The target is the bacterial medium/long-chain acyl-CoA thioesterase YigI.

Target sequence: MSEQADALLAHGREVLASQPFSVLVGTELAALSPGRAELRLAIRPDLQQQYGFLHGGVVSYMADNALTYAGGAAMAAPVVTSEYKINYLRPAIGEMLIARAECLSRGRQQAVVRCDVFVLKDGEEKLCAVAQGTIARMGEGS

Starting nanobody, numbered sequentially along the chain: QVQLQESGGGLVQAGGSLRLSCAASGSIDDSSYVGWYRQAPGKQREFVAISSRVSSGLAGSVKGRFTISRDNAKNTVYLQMNSLEPEDTAVYYCNVFTIDNSYWGQGTQVTVSA

Backbone model:
Amino acid sequence: MSEQADALLAHGREVLASQPFSVLVGTELAALSPGRAELRLAIRPDLQQQYGFLHGGVVSYMADNALTYAGGAAMAAPVVTSEYKINYLRPAIGEMLIARAECLSRGRQQAVVRCDVFVLKDGEEKLCAVAQGTIARMGEGS
Amino acid sequence: QVQLQESGGGLVQAGGSLRLSCAASGSIDDSSYVGWYRQAPGKQREFVAISSRVSSGLAGSVKGRFTISRDNAKNTVYLQMNSLEPEDTAVYYCNVFTIDNSYWGQGTQVTVSA
Repeated sequence: MSEQADALLAHGREVLASQPFSVLVGTELAALSPGRAELRLAIRPDLQQQYGFLHGGVVSYMADNALTYAGGAAMAAPVVTSEYKINYLRPAIGEMLIARAECLSRGRQQAVVRCDVFVLKDGEEKLCAVAQGTIARMGEGS
Repeated sequence: QVQLQESGGGLVQAGGSLRLSCAASGSIDDSSYVGWYRQAPGKQREFVAISSRVSSGLAGSVKGRFTISRDNAKNTVYLQMNSLEPEDTAVYYCNVFTIDNSYWGQGTQVTVSA
């Protein structure tokens, strides 16, 4: 199983590196397996909003990207986020943002995926957002 | 259960080419990854190539030299190996996996002489 996770992680990292926005933001893929993904992002001042905590758009980007990775890996297919909802629970203040996604249900055409977003500060993770969404398989050629 | 059988291995001189085949006993799920892995003597099995229906990834050591492909009508996965080097010597295994299942072939020996 670990060599299969190595293969998916390597491929997922190549996809991430091909996304100019993810490169700009500095997102890292820490884990990937069918139906599970973990993204990490070091928190920097240029990602913050005017009151000094992480911009909600960055938190939402991390959730969206993690949902898409987990759903895509579950279906082994190109996918798009059909919809998701995010609840911001507290300001993200700390050193690192961690998004962990898990596929809850997978069919041929869609996956329902959950993502929990944590902020790491002083060795402790605190839940700062939760999301759930539908990840849809894109059309395919014969 | 899907059974996998590799073929196409053998002895080849450095710089040469081989094409490995992996025949599946049944249809390969549309939600599966297919891949090739190798194990050299005294080393852990390592990833070589992985593919979904529409995209593929290669280990850094084989980029530009190897290509993975699949023929769903024939339930067969291929690994085209070009510009072979002695360090490519290993037993090559085919694998198909999904969120639910993982199937391995028995392996085929590839030996690259200097």

Nothing here has been assayed; the structures and all effects on binding are a model's predictions.

The first variant, p.Asp100Ser, is a poorer predicted binder than the starting design. Asp100, in the nanobody's CDR3, forms a salt bridge with Arg106 on a strand of the target. Serine is shorter and neutral, and with it the model cannot place the nanobody reliably. The charge pair probably helps to fix the orientation, and the starting design stays as the template.

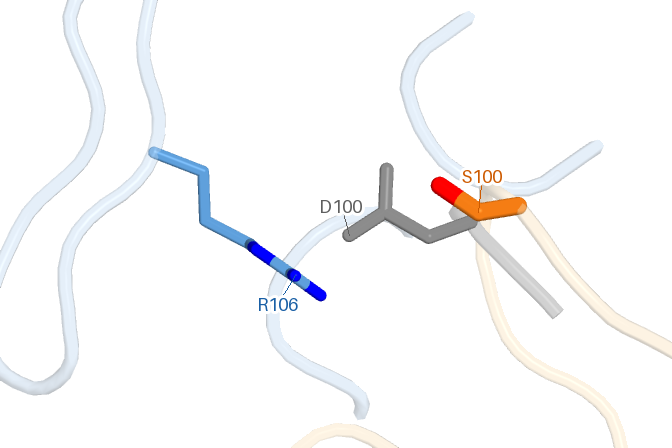
The p.Asp100Ser site and target Arg106, with the old side chain in gray, the new one in orange and target residues in blue. Throughout, dashed lines are the polar contacts of just the one model drawn; only those that persist from model to model count as bonds in the text.

With p.Ser31Arg/p.Asp100Ser, the nanobody is far less likely to bind, by the model. In the template, Ser31 of CDR1 lies against target Met75 and hydrogen-bonds to target Arg106 and Arg137. The variant yields no dependable complex, but the drop exceeds that of p.Asp100Ser alone, so Arg31 appears to add a penalty of its own. That would make sense for a bulky cation placed among arginines just as a neighboring acid is removed.

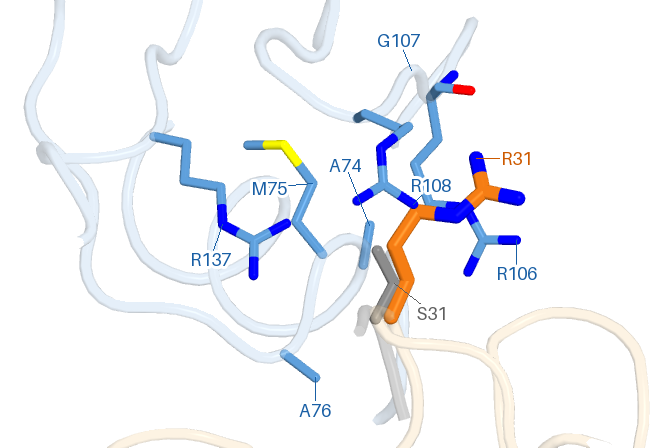
The p.Ser31Arg site with target Met75, Arg106, Arg108 and Arg137.

The pair p.Gly57Ile/p.Phe97Thr underperforms in silico. Gly57, in CDR2, only grazes His11 and Glu14 on the target's N-terminal helix, while Phe97 of CDR3 rests against target Gln4, Leu8 and Pro34. Threonine cannot cover the surface that the ring does, and isoleucine brings a greasy branch next to polar side chains. Either could be responsible, and the placement is too uncertain to say which.

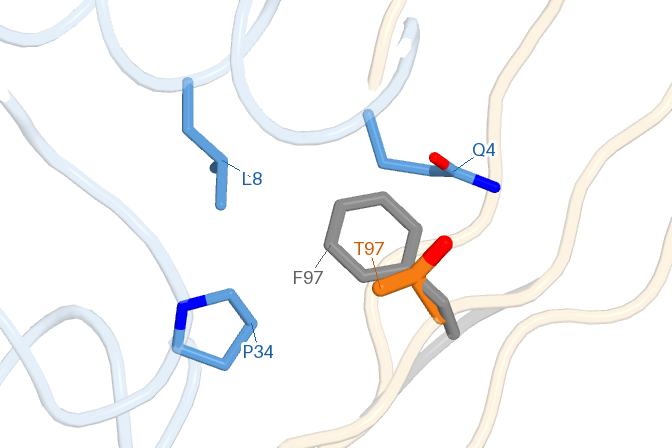
The p.Phe97Thr site with target Gln4, Leu8 and Pro34.

On its own, p.Ser31Gln is predicted to bind more tightly. Glutamine keeps the serine's contact with target Met75 and its hydrogen bond to Arg106. It gives up the bond to Arg137, but now lies along Arg106 and hydrogen-bonds to the backbone of Gly107 in the adjoining target loop. A longer, neutral amide seems well suited to reaching into this basic patch, enough to outweigh a new close approach between the nanobody's Arg53 and target Arg137. This variant becomes the template.

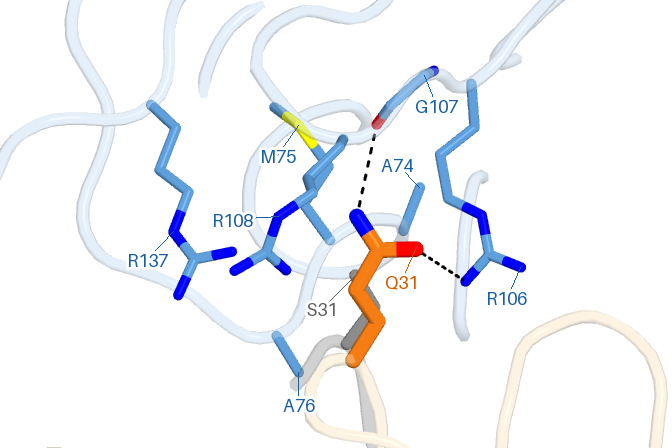
The p.Ser31Gln site with target Met75, Arg106, Gly107 and Arg137.

Adding p.Gly57Thr/p.Asn95Asp gives a much better predicted binder. Where glycine offered almost nothing, Thr57 fits against Ala10, His11 and Glu14 of the target helix and hydrogen-bonds to the latter two. In CDR3, Asn95 was simply resting on target Gln4, whereas Asp95 hydrogen-bonds to it, and framework Trp104 now touches Gln4 too. The nanobody's Ser52 loses contact with target Ala76, and its Phe97 with Leu8. The larger local change is at position 57, although this variant alone cannot divide the credit. Both mutations enter the template.

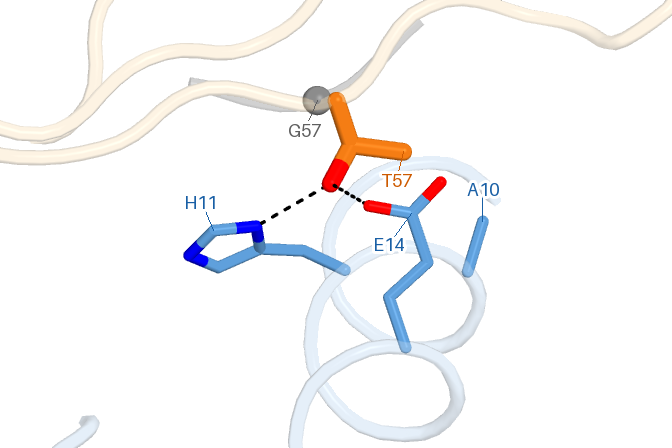
The p.Gly57Thr site with target Ala10, His11 and Glu14.

The combination p.Thr57Gln/p.Ser102His is computed to be strongly unfavorable. Gln57 still touches and hydrogen-bonds to target His11 but lets go of Ala10 and Glu14. In CDR3, Ser102 was bonded to target Gln4, and the bulkier histidine finds no lasting partner. The salt bridges from nanobody Arg45 to target Glu3 and from Asp30 to target Arg137 also go, and gains such as nanobody Asp29 pairing with Arg106 do not compensate. Both mutations seem to loosen the hold on the helix, and neither is kept.

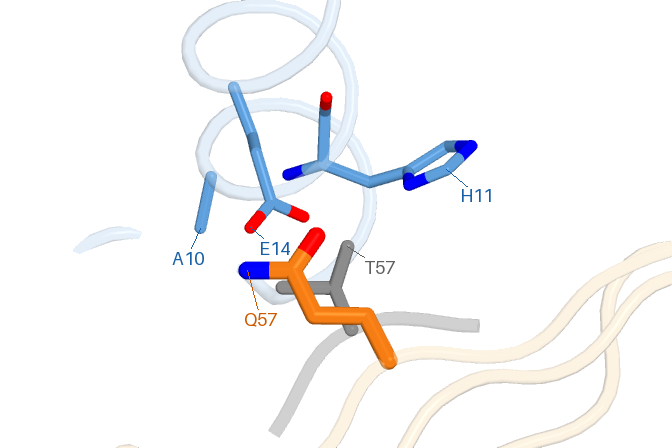
The p.Thr57Gln site with target Ala10, His11 and Glu14.

In CDR2, p.Ser56Pro makes binding less likely, by the model. Serine and proline alike only brush target His11 and Glu14, but the neighboring Ser55 loses its hydrogen bond to His11. Proline restricts the backbone, so the cost may lie in the shape of the loop more than in any contact of its own.

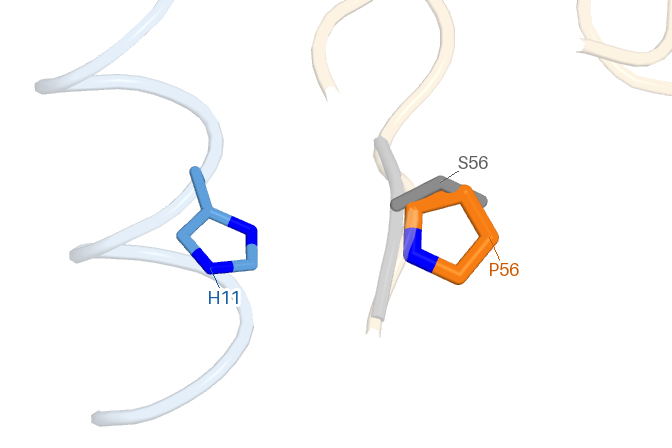
The p.Ser56Pro site with target His11.

The p.Gln31Ile variant is predicted to bind far more weakly, and the model no longer settles on a complex. Isoleucine might still cover target Met75, but its side chain cannot make glutamine's hydrogen bonds to Arg106 and the Gly107 backbone. Taken with the serine and arginine results, this suggests that the position calls for a polar, uncharged residue.

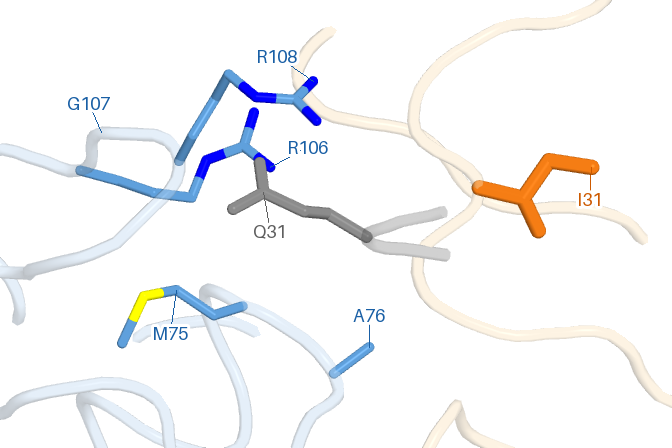
The p.Gln31Ile variant laid onto the template's pose, with target Met75, Arg106 and Gly107.

Next comes p.Ser56Thr/p.Thr98Val, which underperforms badly in silico. Neither site does much directly: position 56 goes from skimming target His11 and Glu14 to skimming only Glu14, and position 98 in CDR3 remains at the edge of target Pro34. The losses are around target Arg106, which gives up its hydrogen bond to the nanobody's Gln31, its contact with Ile99 and its salt bridge to Asp100. A shift in CDR3 is conceivable, but the contacts at the mutated sites do not explain so large a drop.

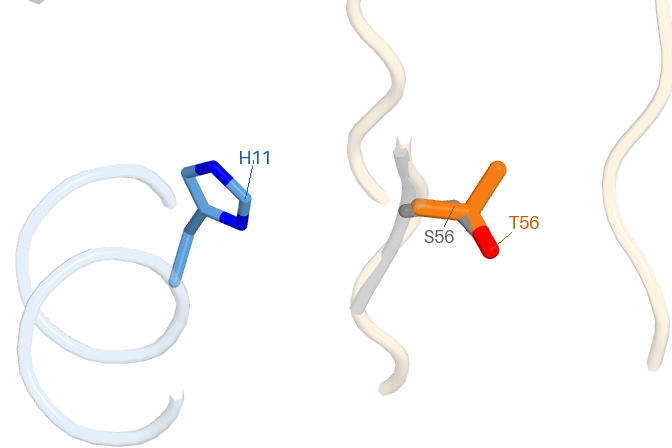
The p.Ser56Thr site with target His11.

A much poorer predicted binder results from p.Asp95Gln. Glutamine hydrogen-bonds to target Gln4 just as aspartate does, and the nanobody's Tyr33 even gains a bond to the backbone of target Ala73. However, framework Arg45 loses its salt bridge to target Glu3, and Thr57 no longer sits snugly on Ala10 and Glu14. The extra methylene may nudge the nanobody off its seat, which would be felt at both ends of this stretch of helix.

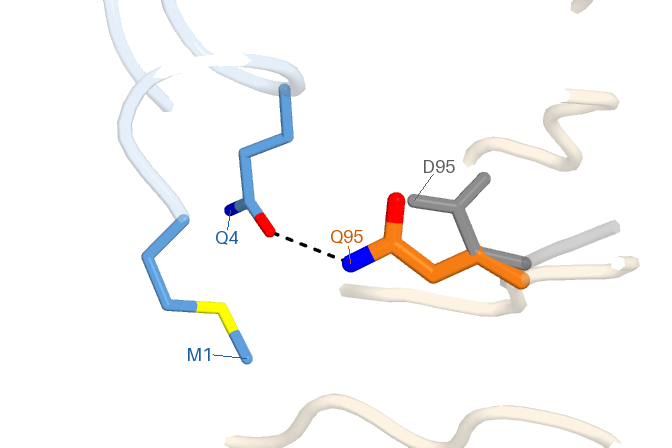
The p.Asp95Gln site with target Met1 and Gln4.

For p.Tyr33Ile/p.Asp95Leu/p.Ser102Gln, the computed effect is highly unfavorable. In the template, the Tyr33 ring of CDR1 lies against target Leu8, Ala73 and Ala76, while Asp95 and Ser102 hydrogen-bond to target Gln4. The variant removes the ring, makes one of those polar partners hydrophobic and lengthens the other. No trustworthy pose emerges, and the blame cannot be assigned to any one mutation.

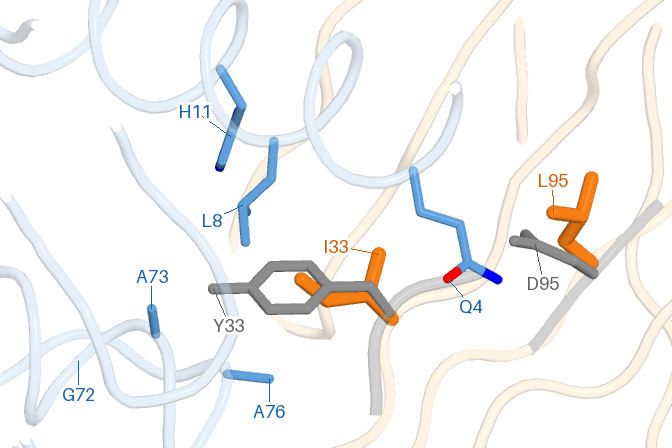
The p.Tyr33Ile and p.Asp95Leu sites laid onto the template's pose, with target Gln4, Leu8, Ala73 and Ala76.

With p.Phe97Tyr, predicted binding is essentially unchanged. Tyrosine keeps the phenylalanine's contacts with target Gln4 and Pro34 and reaches Leu8 as well, while framework Tyr37 picks up target Ala7. The ring presumably does the work, and the added hydroxyl is tolerated without clear benefit. The template keeps Phe97.

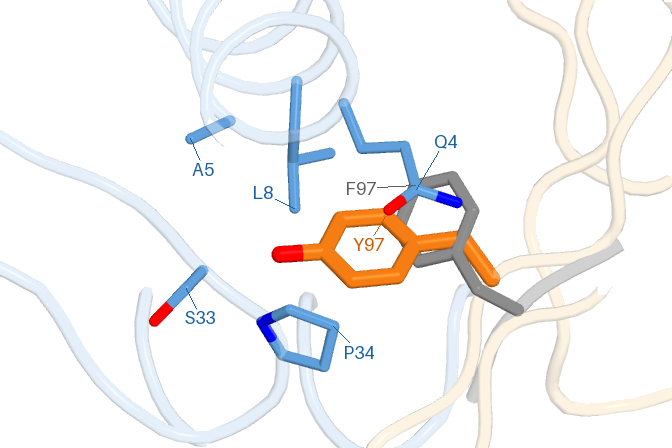
The p.Phe97Tyr site with target Gln4, Leu8 and Pro34.

The reversion p.Asp95Asn performs about as well as the template in silico. Asn95 hydrogen-bonds to target Gln4 and also rests against it, and framework Tyr37 and Trp104 gain contacts with target Ala7 and Glu3, respectively. Charge at position 95 therefore seems to matter less than size. This variant also isolates Thr57 as the likely source of the large gain from p.Gly57Thr/p.Asn95Asp, since that gain survives the reversion. Asp95 stays in the template.

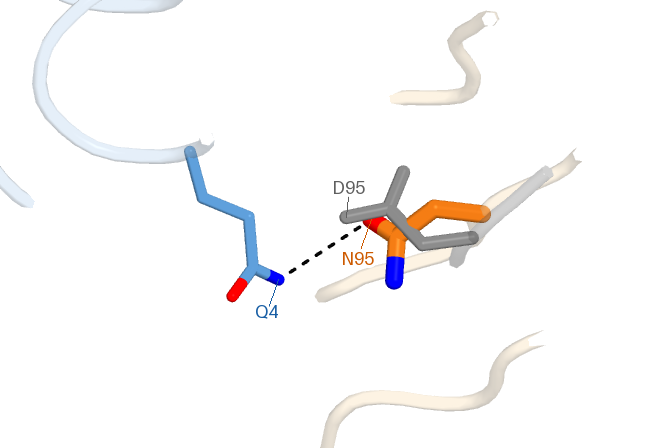
The p.Asp95Asn site with target Gln4.

By the model, p.Ser32Asn/p.Tyr33Gly/p.Thr57Arg is much less likely to bind. Ser32 in CDR1 is only marginally in touch with target Ala76, but glycine at 33 strips away the ring that covers target Leu8, Ala73 and Ala76. Arginine at 57 could in principle pair with target Glu14, yet it is far larger than the threonine that fits there. The model finds no convincing arrangement, plausibly because two anchors are disturbed at once.

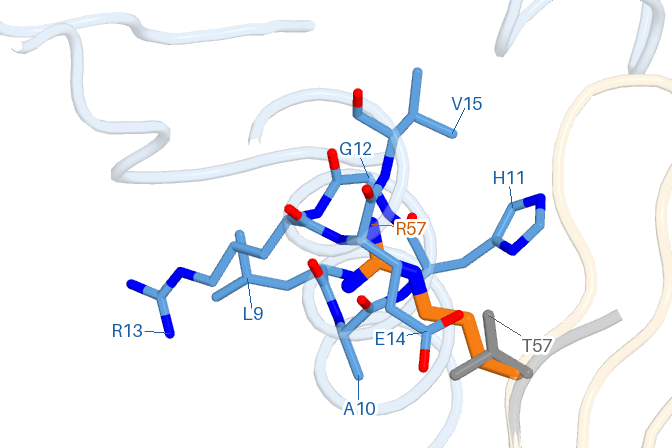
The p.Thr57Arg site laid onto the template's pose, with target Ala10, His11 and Glu14.

The CDR2 variant p.Val54Tyr/p.Ser55Ala/p.Ser56Gly outperforms the template in silico. Val54 touched only Pro78 in a target loop, whereas Tyr54 spreads over Ala77 and Pro78, and the nanobody's Ser52 regains target Ala76. Ala55 gives up the hydrogen bond to target His11, Gly56 is as peripheral as the serine was, and nanobody Asp30 loses its salt bridge to target Arg137. An aromatic ring suits an alanine and proline surface, and glycine may ease the turn, but the contributions cannot be separated. Since the Ser55 bond appears dispensable here, its loss may not have been proline's main fault at 56. All three mutations are carried forward.

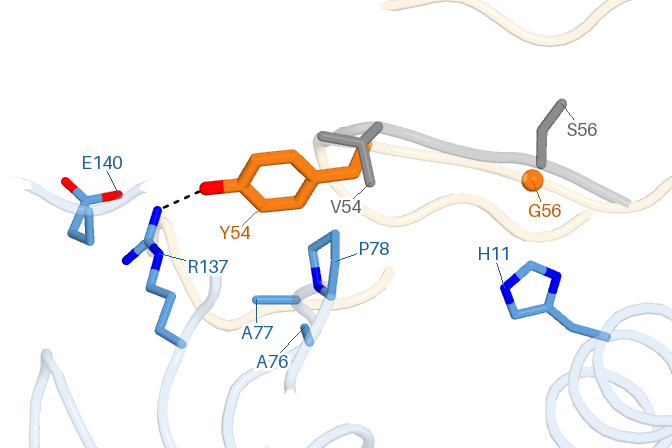
The p.Val54Tyr and p.Ser56Gly sites with target His11, Ala76, Ala77 and Pro78.

On this template, p.Ala55Gly/p.Thr57Val/p.Asp95Ser is predicted to bind much more weakly. Gly55 loses the alanine's faint contact with target His11, and Ser95 preserves the hydrogen bond to target Gln4. Val57 has threonine's shape without its hydroxyl: it still touches target His11 and Glu14 but bonds to neither, and it leaves Ala10. Framework Lys63 also loses its salt bridge to Glu14. The missing hydroxyl is an attractive explanation, although the other mutations may contribute, and the template is retained.

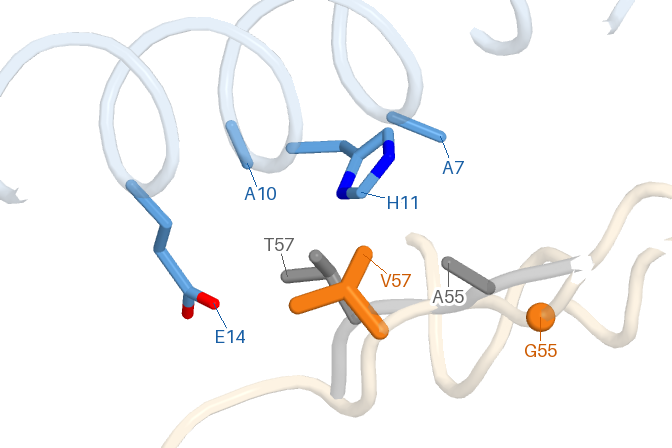
The p.Thr57Val and p.Ala55Gly sites with target Ala7, Ala10, His11 and Glu14.

The best design overall carries p.Ser31Gln/p.Val54Tyr/p.Ser55Ala/p.Ser56Gly/p.Gly57Thr/p.Asn95Asp. It is a far better predicted binder than the starting nanobody, and its interface is modelled with confidence.

Final sequence: QVQLQESGGGLVQAGGSLRLSCAASGSIDDQSYVGWYRQAPGKQREFVAISSRYAGTLAGSVKGRFTISRDNAKNTVYLQMNSLEPEDTAVYYCDVFTIDNSYWGQGTQVTVSA

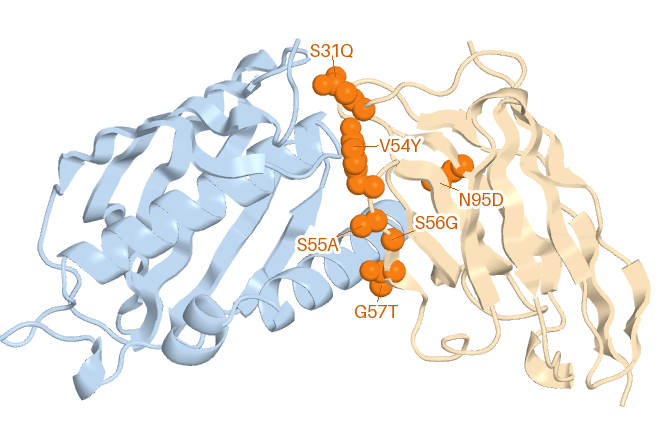
The whole final complex, with the target in pale blue, the nanobody in pale orange and the side chains that differ from the start as orange spheres.

The predictions favor a binder that follows the target's N-terminal helix closely. The clearest gain comes from threonine at 57, compact enough to fit against target Ala10, His11 and Glu14 and able to hydrogen-bond there. At target Gln4, they favor short polar partners, with aspartate or asparagine at 95 and serine at 102. Framework Arg45 and Lys63 pair with the helix's Glu3 and Glu14, and Phe47 and Ile50 cover the nonpolar face between them, though none of these was mutated.

On the target's other nonpolar surfaces, the favored designs place rings: Tyr33 over Leu8, Ala73 and Ala76, phenylalanine or tyrosine at 97 against Pro34, and Tyr54 over Ala77 and Pro78. The evidence for needing each ring comes from combined mutations. For the basic patch at target Arg106 and Arg108, the model prefers acids at 100 and 30 and a neutral amide at 31.

The predictions argue against a cation or a hydrophobe at 31, loss of the acid at 100, glutamine at 95 and proline at 56. Less directly, they also discourage giving up the rings at 33 and 97, or putting a long or hydroxyl-free side chain at 57.